Designing a nanobody against ribonuclease VapC

The target is ribonuclease VapC from Thermococcaceae, with this sequence: MGGVAVVDTNVLLYSVNRSSERYEEARDIINSLDRIVLPTIVVYEFVWNLAVAGASPQEAERTLSKILLNERVALADDRGYLLSAFELFGNLGLKHYNDSVILAIAKEVGTLASYDKKLRNRARKVGIKTIPEVLE

The starting nanobody, numbered sequentially along its chain, is: QVQLQESGGGLVQAGGSLRLSCAASGSTSRIGSAGWYRQAPGKQRELVAVIISESTSYADSVKGRFTISRDNAKNTVYLQMDSLRPEDTAVYYCNAGLKDEIVDDYWGQGTQVTVSS

Predicted complex (target, then binder):
């Protein structure tokens, strides 16, 4: 498998947590892609969730550094999407602004990796391919 | 099967030097990131040094004394430990990721370093 996908926070979190029931699938998804695109909001959410899970600052920095410095990882420039998220997905309401930014980036990339049912459904409605293709 | 093998530990007098090696096998992919951790008796495992791509960083307790480096031809990461002190006594563990994996978490079995006064 290959290709490029925007990776949502939950996929990234599962991919680094060996005790998660989705660990193997999430890890395989990420490692099989030629390139992953991380919206900046996903990075902030990722670090927040590591902190909630009890990671030390050193552990979080090591984990994030390994991901961001990998040549297959691209950090999205969210500036171009902050306002266009209102045009493309403004009908989702302000409570979902973060999702709208993620979707705006994913619309340009073409593929979204996420385990969030609602986000995946919104993505598909605008022609964004979702992975895994089916949630169990 | 990717495996990491540490070597180079041993007994050394204070002020001495050791060079630890961490060699990756079981894959044709090269090491993209690596770190050395240590765990002294009764203490938690702590990060000592990290190399990711071309960037290195060190714990404050070892800055200026320890140097992490990489030899891509041998697919091996090194920790040069100079001016060793008794408080450096610990089991040293290698952690590494391969360039062809975005998320990974491989660990070696550890090598004992003992620094006598």
């Amino acid at each position: 498998m290959g290709g490029v996908a925007v990776v949502d926070t939950n996929v990234l979190l599962y991919s680094v947590n060996r005790s998660s029931e989705r660990y193997e699938e999430a890890r395989d998804i990420i490692n099989s892609l030629d390139r992953i695109v991380l919206p900046t909001i996903v990075v902030y959410e990722f670090v927040w969730n590591l902190a909630v899970a009890g990671a030390s600052p050193q552990e979080a920095e090591r984990t994030l550094s390994k991901i961001l410095l990998n040549e297959r990882v691209a950090l999205a420039d969210d500036r171009g999407y902050l306002l266009s998220a209102f045009e493309l997905f403004g009908n989702l309401g302000l409570k979902h602004y973060n999702d709208s930014v993620i979707l705006a980036i994913a619309k340009e990339v073409g593929t979204l990796a996420s385990y969030d049912k609602k986000l995946r459904n919104r993505a598909r409605k605008v022609g964004i391919k979702t992975i895994p293709e089916v949630l169990e | 099967q990717v495996q990491l093998q540490e070597s180079g530990g041993g007994l050394v007098q204070a002020g001495g030097s050791l060079r630890l090696s961490c060699a990756a096998s079981g894959s044709t992919s090269r090491i993209g990131s690596a770190g050395w951790y240590r765990q002294a008796p009764g203490k938690q495992r702590e990060l000592v040094a990290v190399i990711i791509s071309e960037s290195t960083s060190y714990a404050d307790s070892v800055k200026g004394r320890f140097t992490i480096s990489r030899d891509n031809a041998k697919n091996t990461v090194y920790l040069q430990m100079d001016s060793l002190r008794p408080e450096d006594t610990a089991v040293y563990y290698c952690n590494a990721g391969l360039k062809d994996e975005i998320v990974d978490d491989y660990w070696g079995q550890g090598t004992q370093v003992t620094v006598s006064s």

Nothing here was measured in a lab: every structure and every effect is a computational prediction.

The starting design, our first baseline, has no reliable placement on the target, so its CDR1 residue S33 has no defined contacts. In the model, does S33Q tighten or loosen the complex? Neither. The variant also lacks a convincing pose, and the baseline stays.

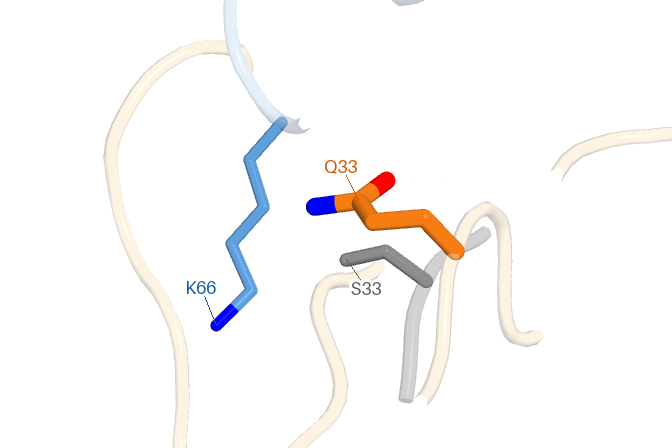
S33Q near target K66, with the old side chain in gray, the new one in orange and target residues in blue. The close-ups each come from a single predicted structure, whose polar contacts are dashed; only those that persist from model to model count as bonds in the text.

The binder's G97, in CDR3, likewise has no defined contacts. Is the G97D variant a weaker or stronger partner? Much stronger, the model predicts. A pose emerges in which D97 forms salt bridges with target R62 and K66 and packs against K66. A carboxylate between these positive side chains probably anchors the loop. This variant becomes the baseline.

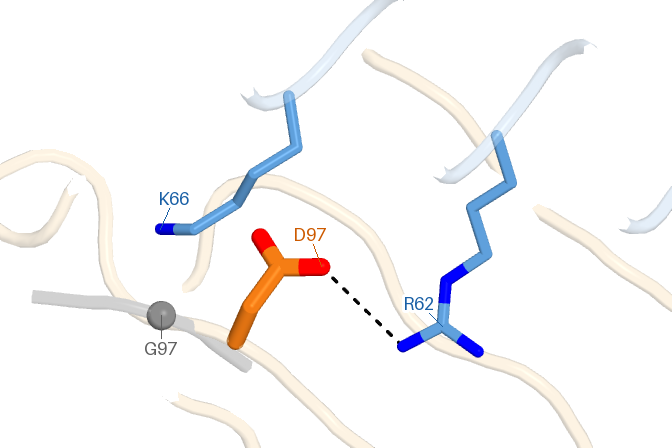
G97D with target R62 and K66.

In CDR3, D97 holds those salt bridges, K99 makes a backbone hydrogen bond to target N70, and I102 packs against target I30, I36, I67, N70, R72 and V73. What do D97G, K99E and I102V together do to the modelled complex? They weaken it greatly, leaving no reliable pose. Removing the aspartate that established the pose is the likeliest cause, though it is not isolated here.

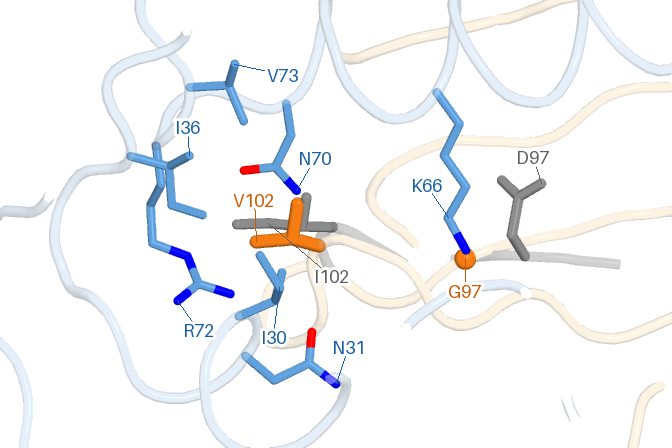
I102V and D97G with target I30, I36, K66 and N70.

The binder's A34 (CDR1) grazes target R62, S57 (CDR2) grazes target Q58, and L98 (CDR3) makes a backbone hydrogen bond to target K66. Does a variant with A34L, S57T and L98F lose predicted affinity? Yes, a great deal, along with any dependable pose. Each substitution adds bulk and might distort its loop, but the old contacts do not identify a culprit.

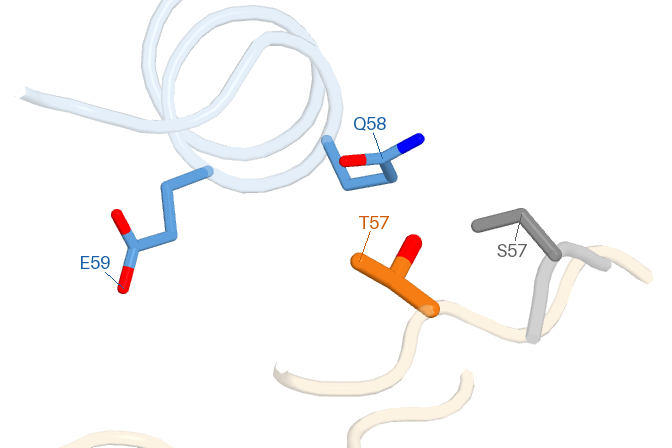
S57T with target Q58 and E59.

The binder's S33 now hydrogen-bonds to target R62 and packs against it. Does S33T impair modelled binding? No, binding is left about the same. Threonine retains a hydroxyl and both interactions, while its extra methyl brings no evident benefit. The baseline keeps serine.

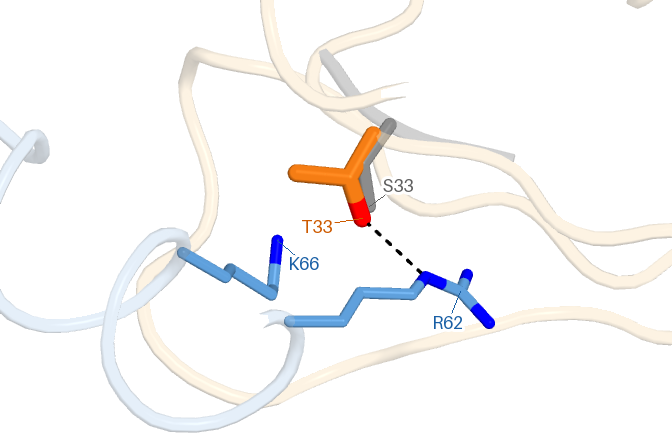
S33T with target R62 and K66.

Alongside S33 and D97, the binder's I52 in CDR2 contacts target R62, packing against both it and target E61. How would predicted binding shift with S33D, I52L and D97V? It would weaken sharply, with no credible pose. Valine cannot form the salt bridges of D97, and an aspartate at 33 apparently cannot rescue this combination.

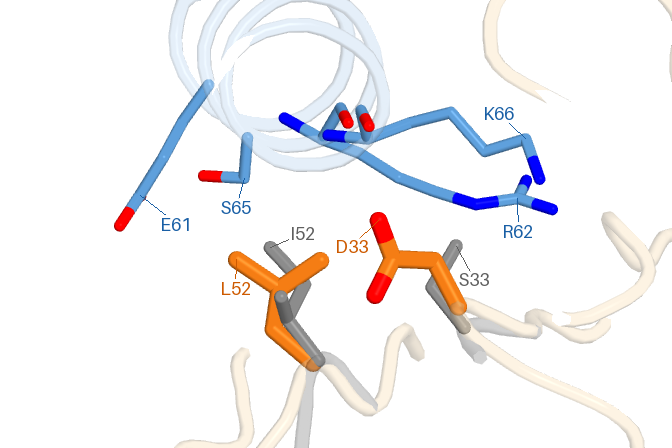
I52L and S33D, laid onto the earlier design's pose, with target E61, R62, S65 and K66.

In CDR3, N95 makes backbone and side-chain hydrogen bonds with target R62, and V103 packs against target S15, V16, I30 and I67. Its neighbour D104 packs and forms a salt bridge with target R27 and hydrogen-bonds to target N31. In the model, do N95H, V103I and D104N tighten or loosen the complex? They loosen it severely, and the pose dissolves. Histidine may disturb the bonding to R62, or isoleucine may crowd its pocket, but the effects cannot be separated.

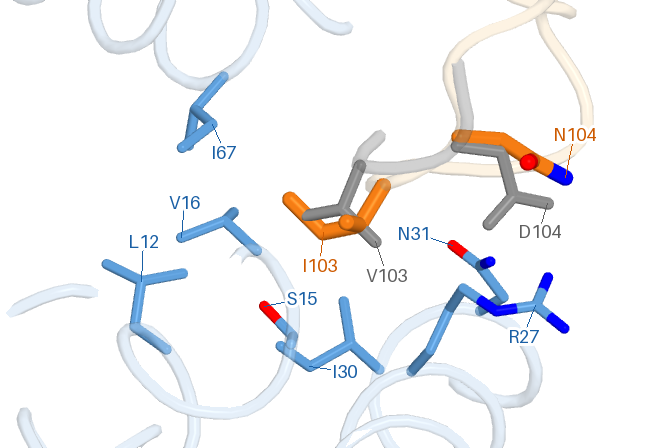
V103I and D104N with target S15, V16, R27, I30, N31 and I67.

The binder's L98 contacts target K66 through a backbone hydrogen bond. Is the L98Y variant a weaker or stronger partner? Apparently neither, in the prediction. Y98 keeps the bond, although binder I102 slips off target I36. A backbone contact probably leaves some freedom in the side chain. The baseline is unchanged.

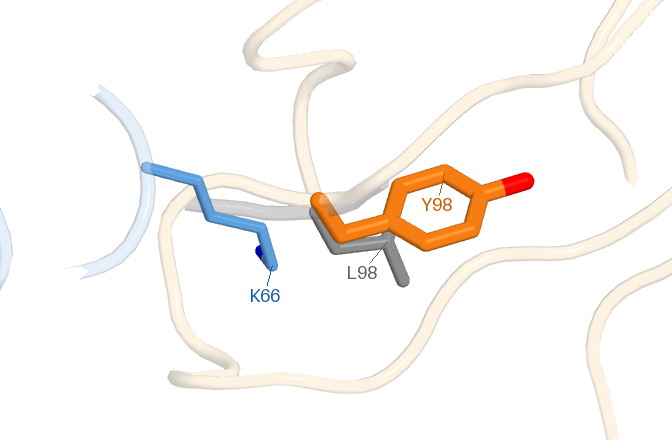
L98Y with target K66.

The binder's D104 pairs with target R27 and hydrogen-bonds to target N31. What does D104G do to the modelled strength of the complex? It strengthens it, giving a new baseline. G104 has no steady contact itself, but binder E101 now packs against N31, and I102 and V103 make backbone hydrogen bonds to it. The binder loses the packing of S33 on target R62 and of I52 on target E61, and the bond from K99 to target N70. Glycine probably lets CDR3 settle against N31, which seems worth more than the salt bridge.

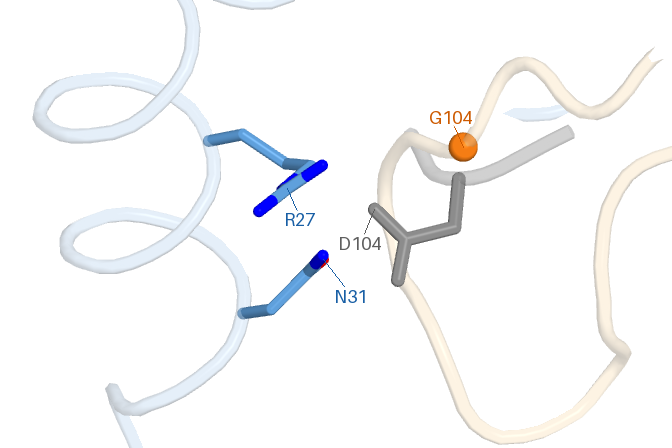
D104G with target R27 and N31.

In this baseline, the binder's S33 only hydrogen-bonds to target R62. Does the S33T variant lose predicted affinity? Yes, the loss is large. T33 has no stable contact, and R62 also loses its packing with binder V50 and its hydrogen bonds with binder N95. Since this substitution was harmless earlier, room for the methyl probably depends on how the surrounding loops sit.

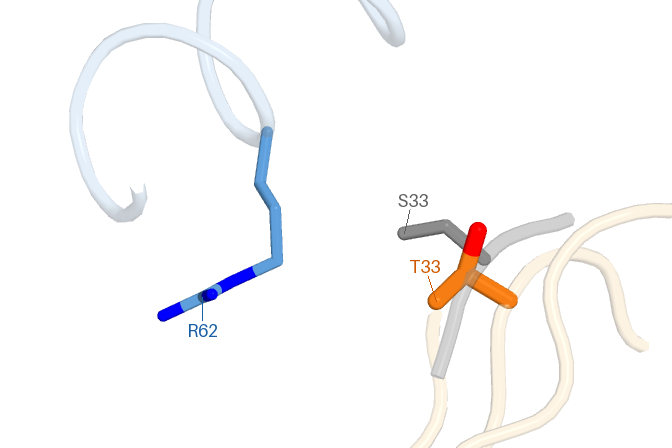
S33T with target R62.

The binder's D100, in CDR3, makes a backbone hydrogen bond to target R72. Does D100S impair modelled binding? No, it is essentially intact. The bond survives, suggesting that the charge is dispensable. Binder S33 regains packing on target R62, K99 regains its bond to target N70 and E101 forms a salt bridge with target R27, while D105 stops packing on target R18. With no clear net gain, the baseline stays.

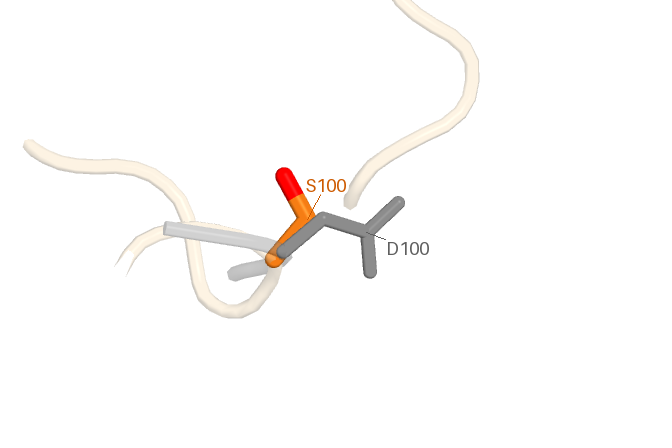
D100S, with no target residue close enough to be drawn.

The binder's S33 still hydrogen-bonds to target R62. How would predicted binding shift with S33V? It would weaken greatly. Valine has no hydroxyl and packs against target K66 instead, and the pose moves. Binder V50 loses its packing on R62, N95 its backbone bond to R62, and D97 its salt bridge with K66. New contacts, from binder Y37 to R62, E101 to target R27 and G104 to K66, do not compensate. The hydrogen bond at 33 probably helps hold the binder in register.

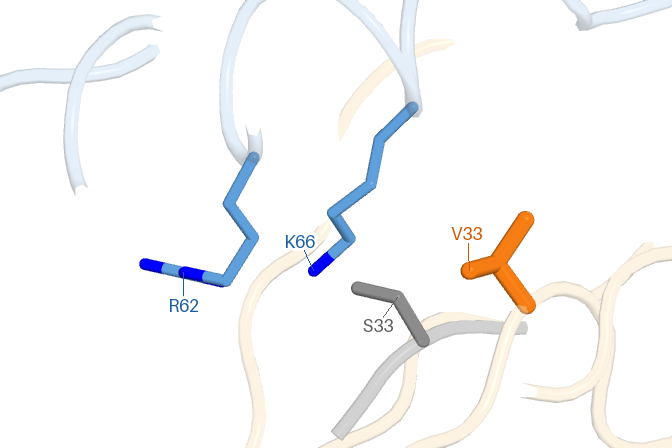
S33V with target R62 and K66.

The binder's G35 (CDR1) brushes target R62. In CDR3, I102 packs against target I30, I36, R72 and V73 and bonds through the backbone to target N31, while D105 has a salt bridge, a backbone bond and packing with target R18. In the model, do G35D, I102F and D105Y tighten or loosen the complex? They loosen it drastically, and no trustworthy pose remains. Crowding at 35 or 102 and the lost charge at 105 are all plausible causes.

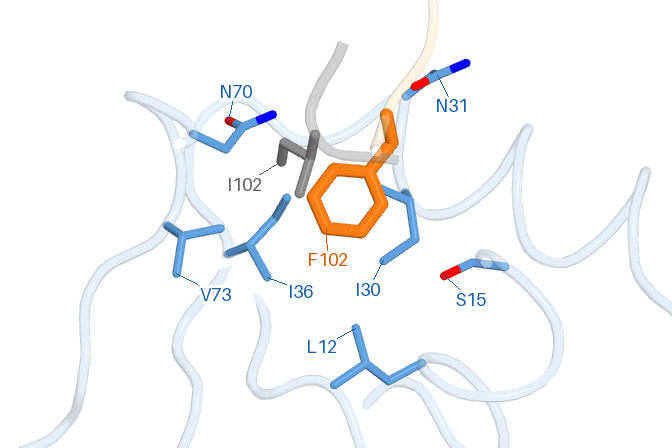
I102F with target I30, N31, I36, N70 and V73.

Binder G35 and I102 retain those contacts, and D100 its backbone bond to target R72. Is a variant with G35A, D100S and I102V a weaker or stronger partner? Stronger, the model suggests, and it becomes the baseline. A35 still only brushes target R62, and S100 keeps the backbone bond. V102 keeps its contacts with target I30, N31 and I36 but trades packing on R72 and V73 for I67 and N70, while binder D105 stops packing on target R18. D100S alone was neutral, so a better fit of alanine or valine may be responsible, though neither is isolated.

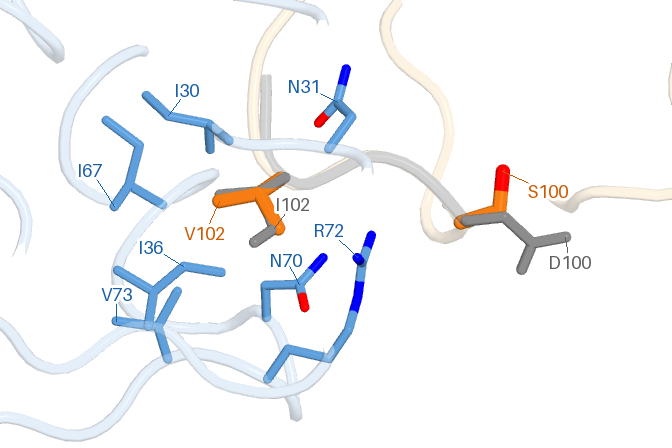
I102V and D100S with target I30, N31, I36, I67, N70, R72 and V73.

Here the binder's S33 both hydrogen-bonds to target R62 and packs against it. What does S33T do to the modelled complex? It strengthens it, and is carried forward. T33 keeps both interactions and adds packing on target K66, while binder A35 now packs against R62. The same substitution has been neutral, harmful and helpful, so the methyl seems to pay only when its surroundings let it pack without costing the hydrogen bond.

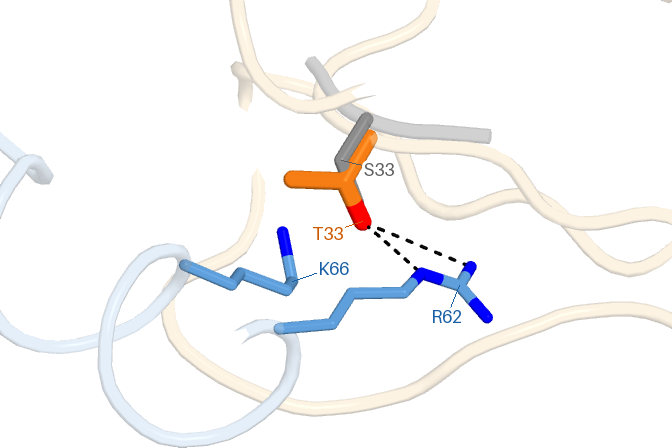
S33T with target R62 and K66.

The binder's G104 lies lightly against target Y23, R27 and K66. Does the G104D variant lose predicted affinity? Yes, it does. D104 recovers its contacts with target R27 and N31 and adds a backbone bond to K66, and binder V103 packs on target V16. However, binder E101 loses its salt bridge with R27 and its packing on N31, and V102 loses its backbone bond to N31. Aspartate seems to compete with its neighbours for the same partners, so glycine stays.

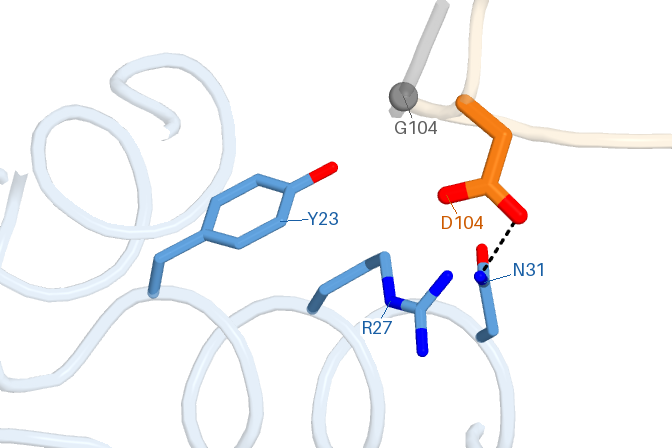
G104D with target Y23, R27 and N31.

The binder's T33 and N95 hydrogen-bond to target R62, T33 packs against R62 and target K66, and D97 forms salt bridges with both. Do T33Y, N95G and D97Y together impair modelled binding? Yes, severely, and the model can no longer place the binder with confidence. Bulky rings and a missing amide probably dismantle the polar network around R62, though each substitution's share is unknown.

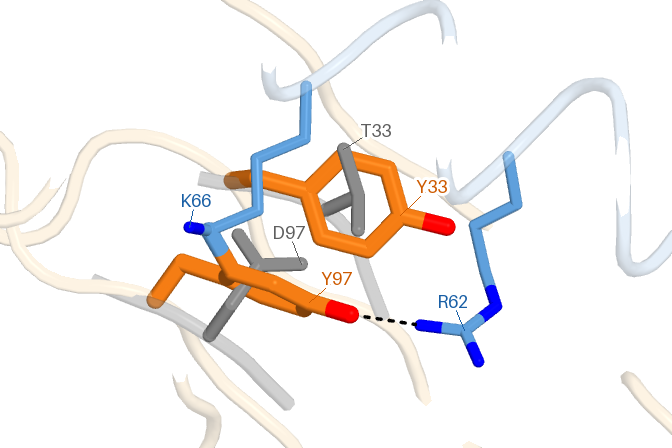
D97Y and T33Y with target R62 and K66.

The best design carries S33T, G35A, G97D, D100S, I102V and D104G. It has a confidently modelled interface and is predicted to bind far better than the start. Its sequence is: QVQLQESGGGLVQAGGSLRLSCAASGSTSRIGTAAWYRQAPGKQRELVAVIISESTSYADSVKGRFTISRDNAKNTVYLQMDSLRPEDTAVYYCNADLKSEVVGDYWGQGTQVTVSS

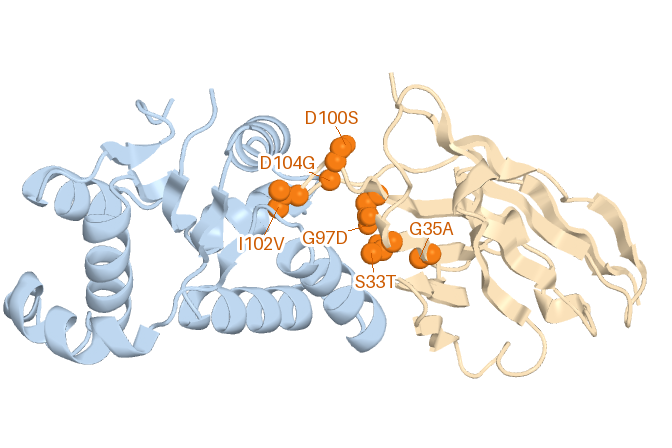
The final complex, with the target in pale blue, the binder in pale orange and side chains that differ from the start as orange spheres.

The predictions favor a binder built around target R62 and K66. Aspartate at binder position 97 pairs with both, supported by hydrogen bonds to R62 from N95 and a small hydroxyl side chain at 33, where threonine helps only in the right surroundings. Binder A35, V50 and I52 pack around that arginine.

Further along CDR3, the predictions favor compact hydrophobic side chains at 102 and 103 against target I30, I36 and I67. Glycine at 104 appears to let them bond through the backbone to target N31, while binder E101 and D105 pair with target R27 and R18. Positions 98 and 100 make backbone contacts and tolerate the single substitutions tried.

The models argue against valine at 33, aspartate at 104 despite its salt bridge, and removing the carboxylate at 97. Added bulk at 95, 102 or 103 also looks risky, though it was tried only alongside other substitutions.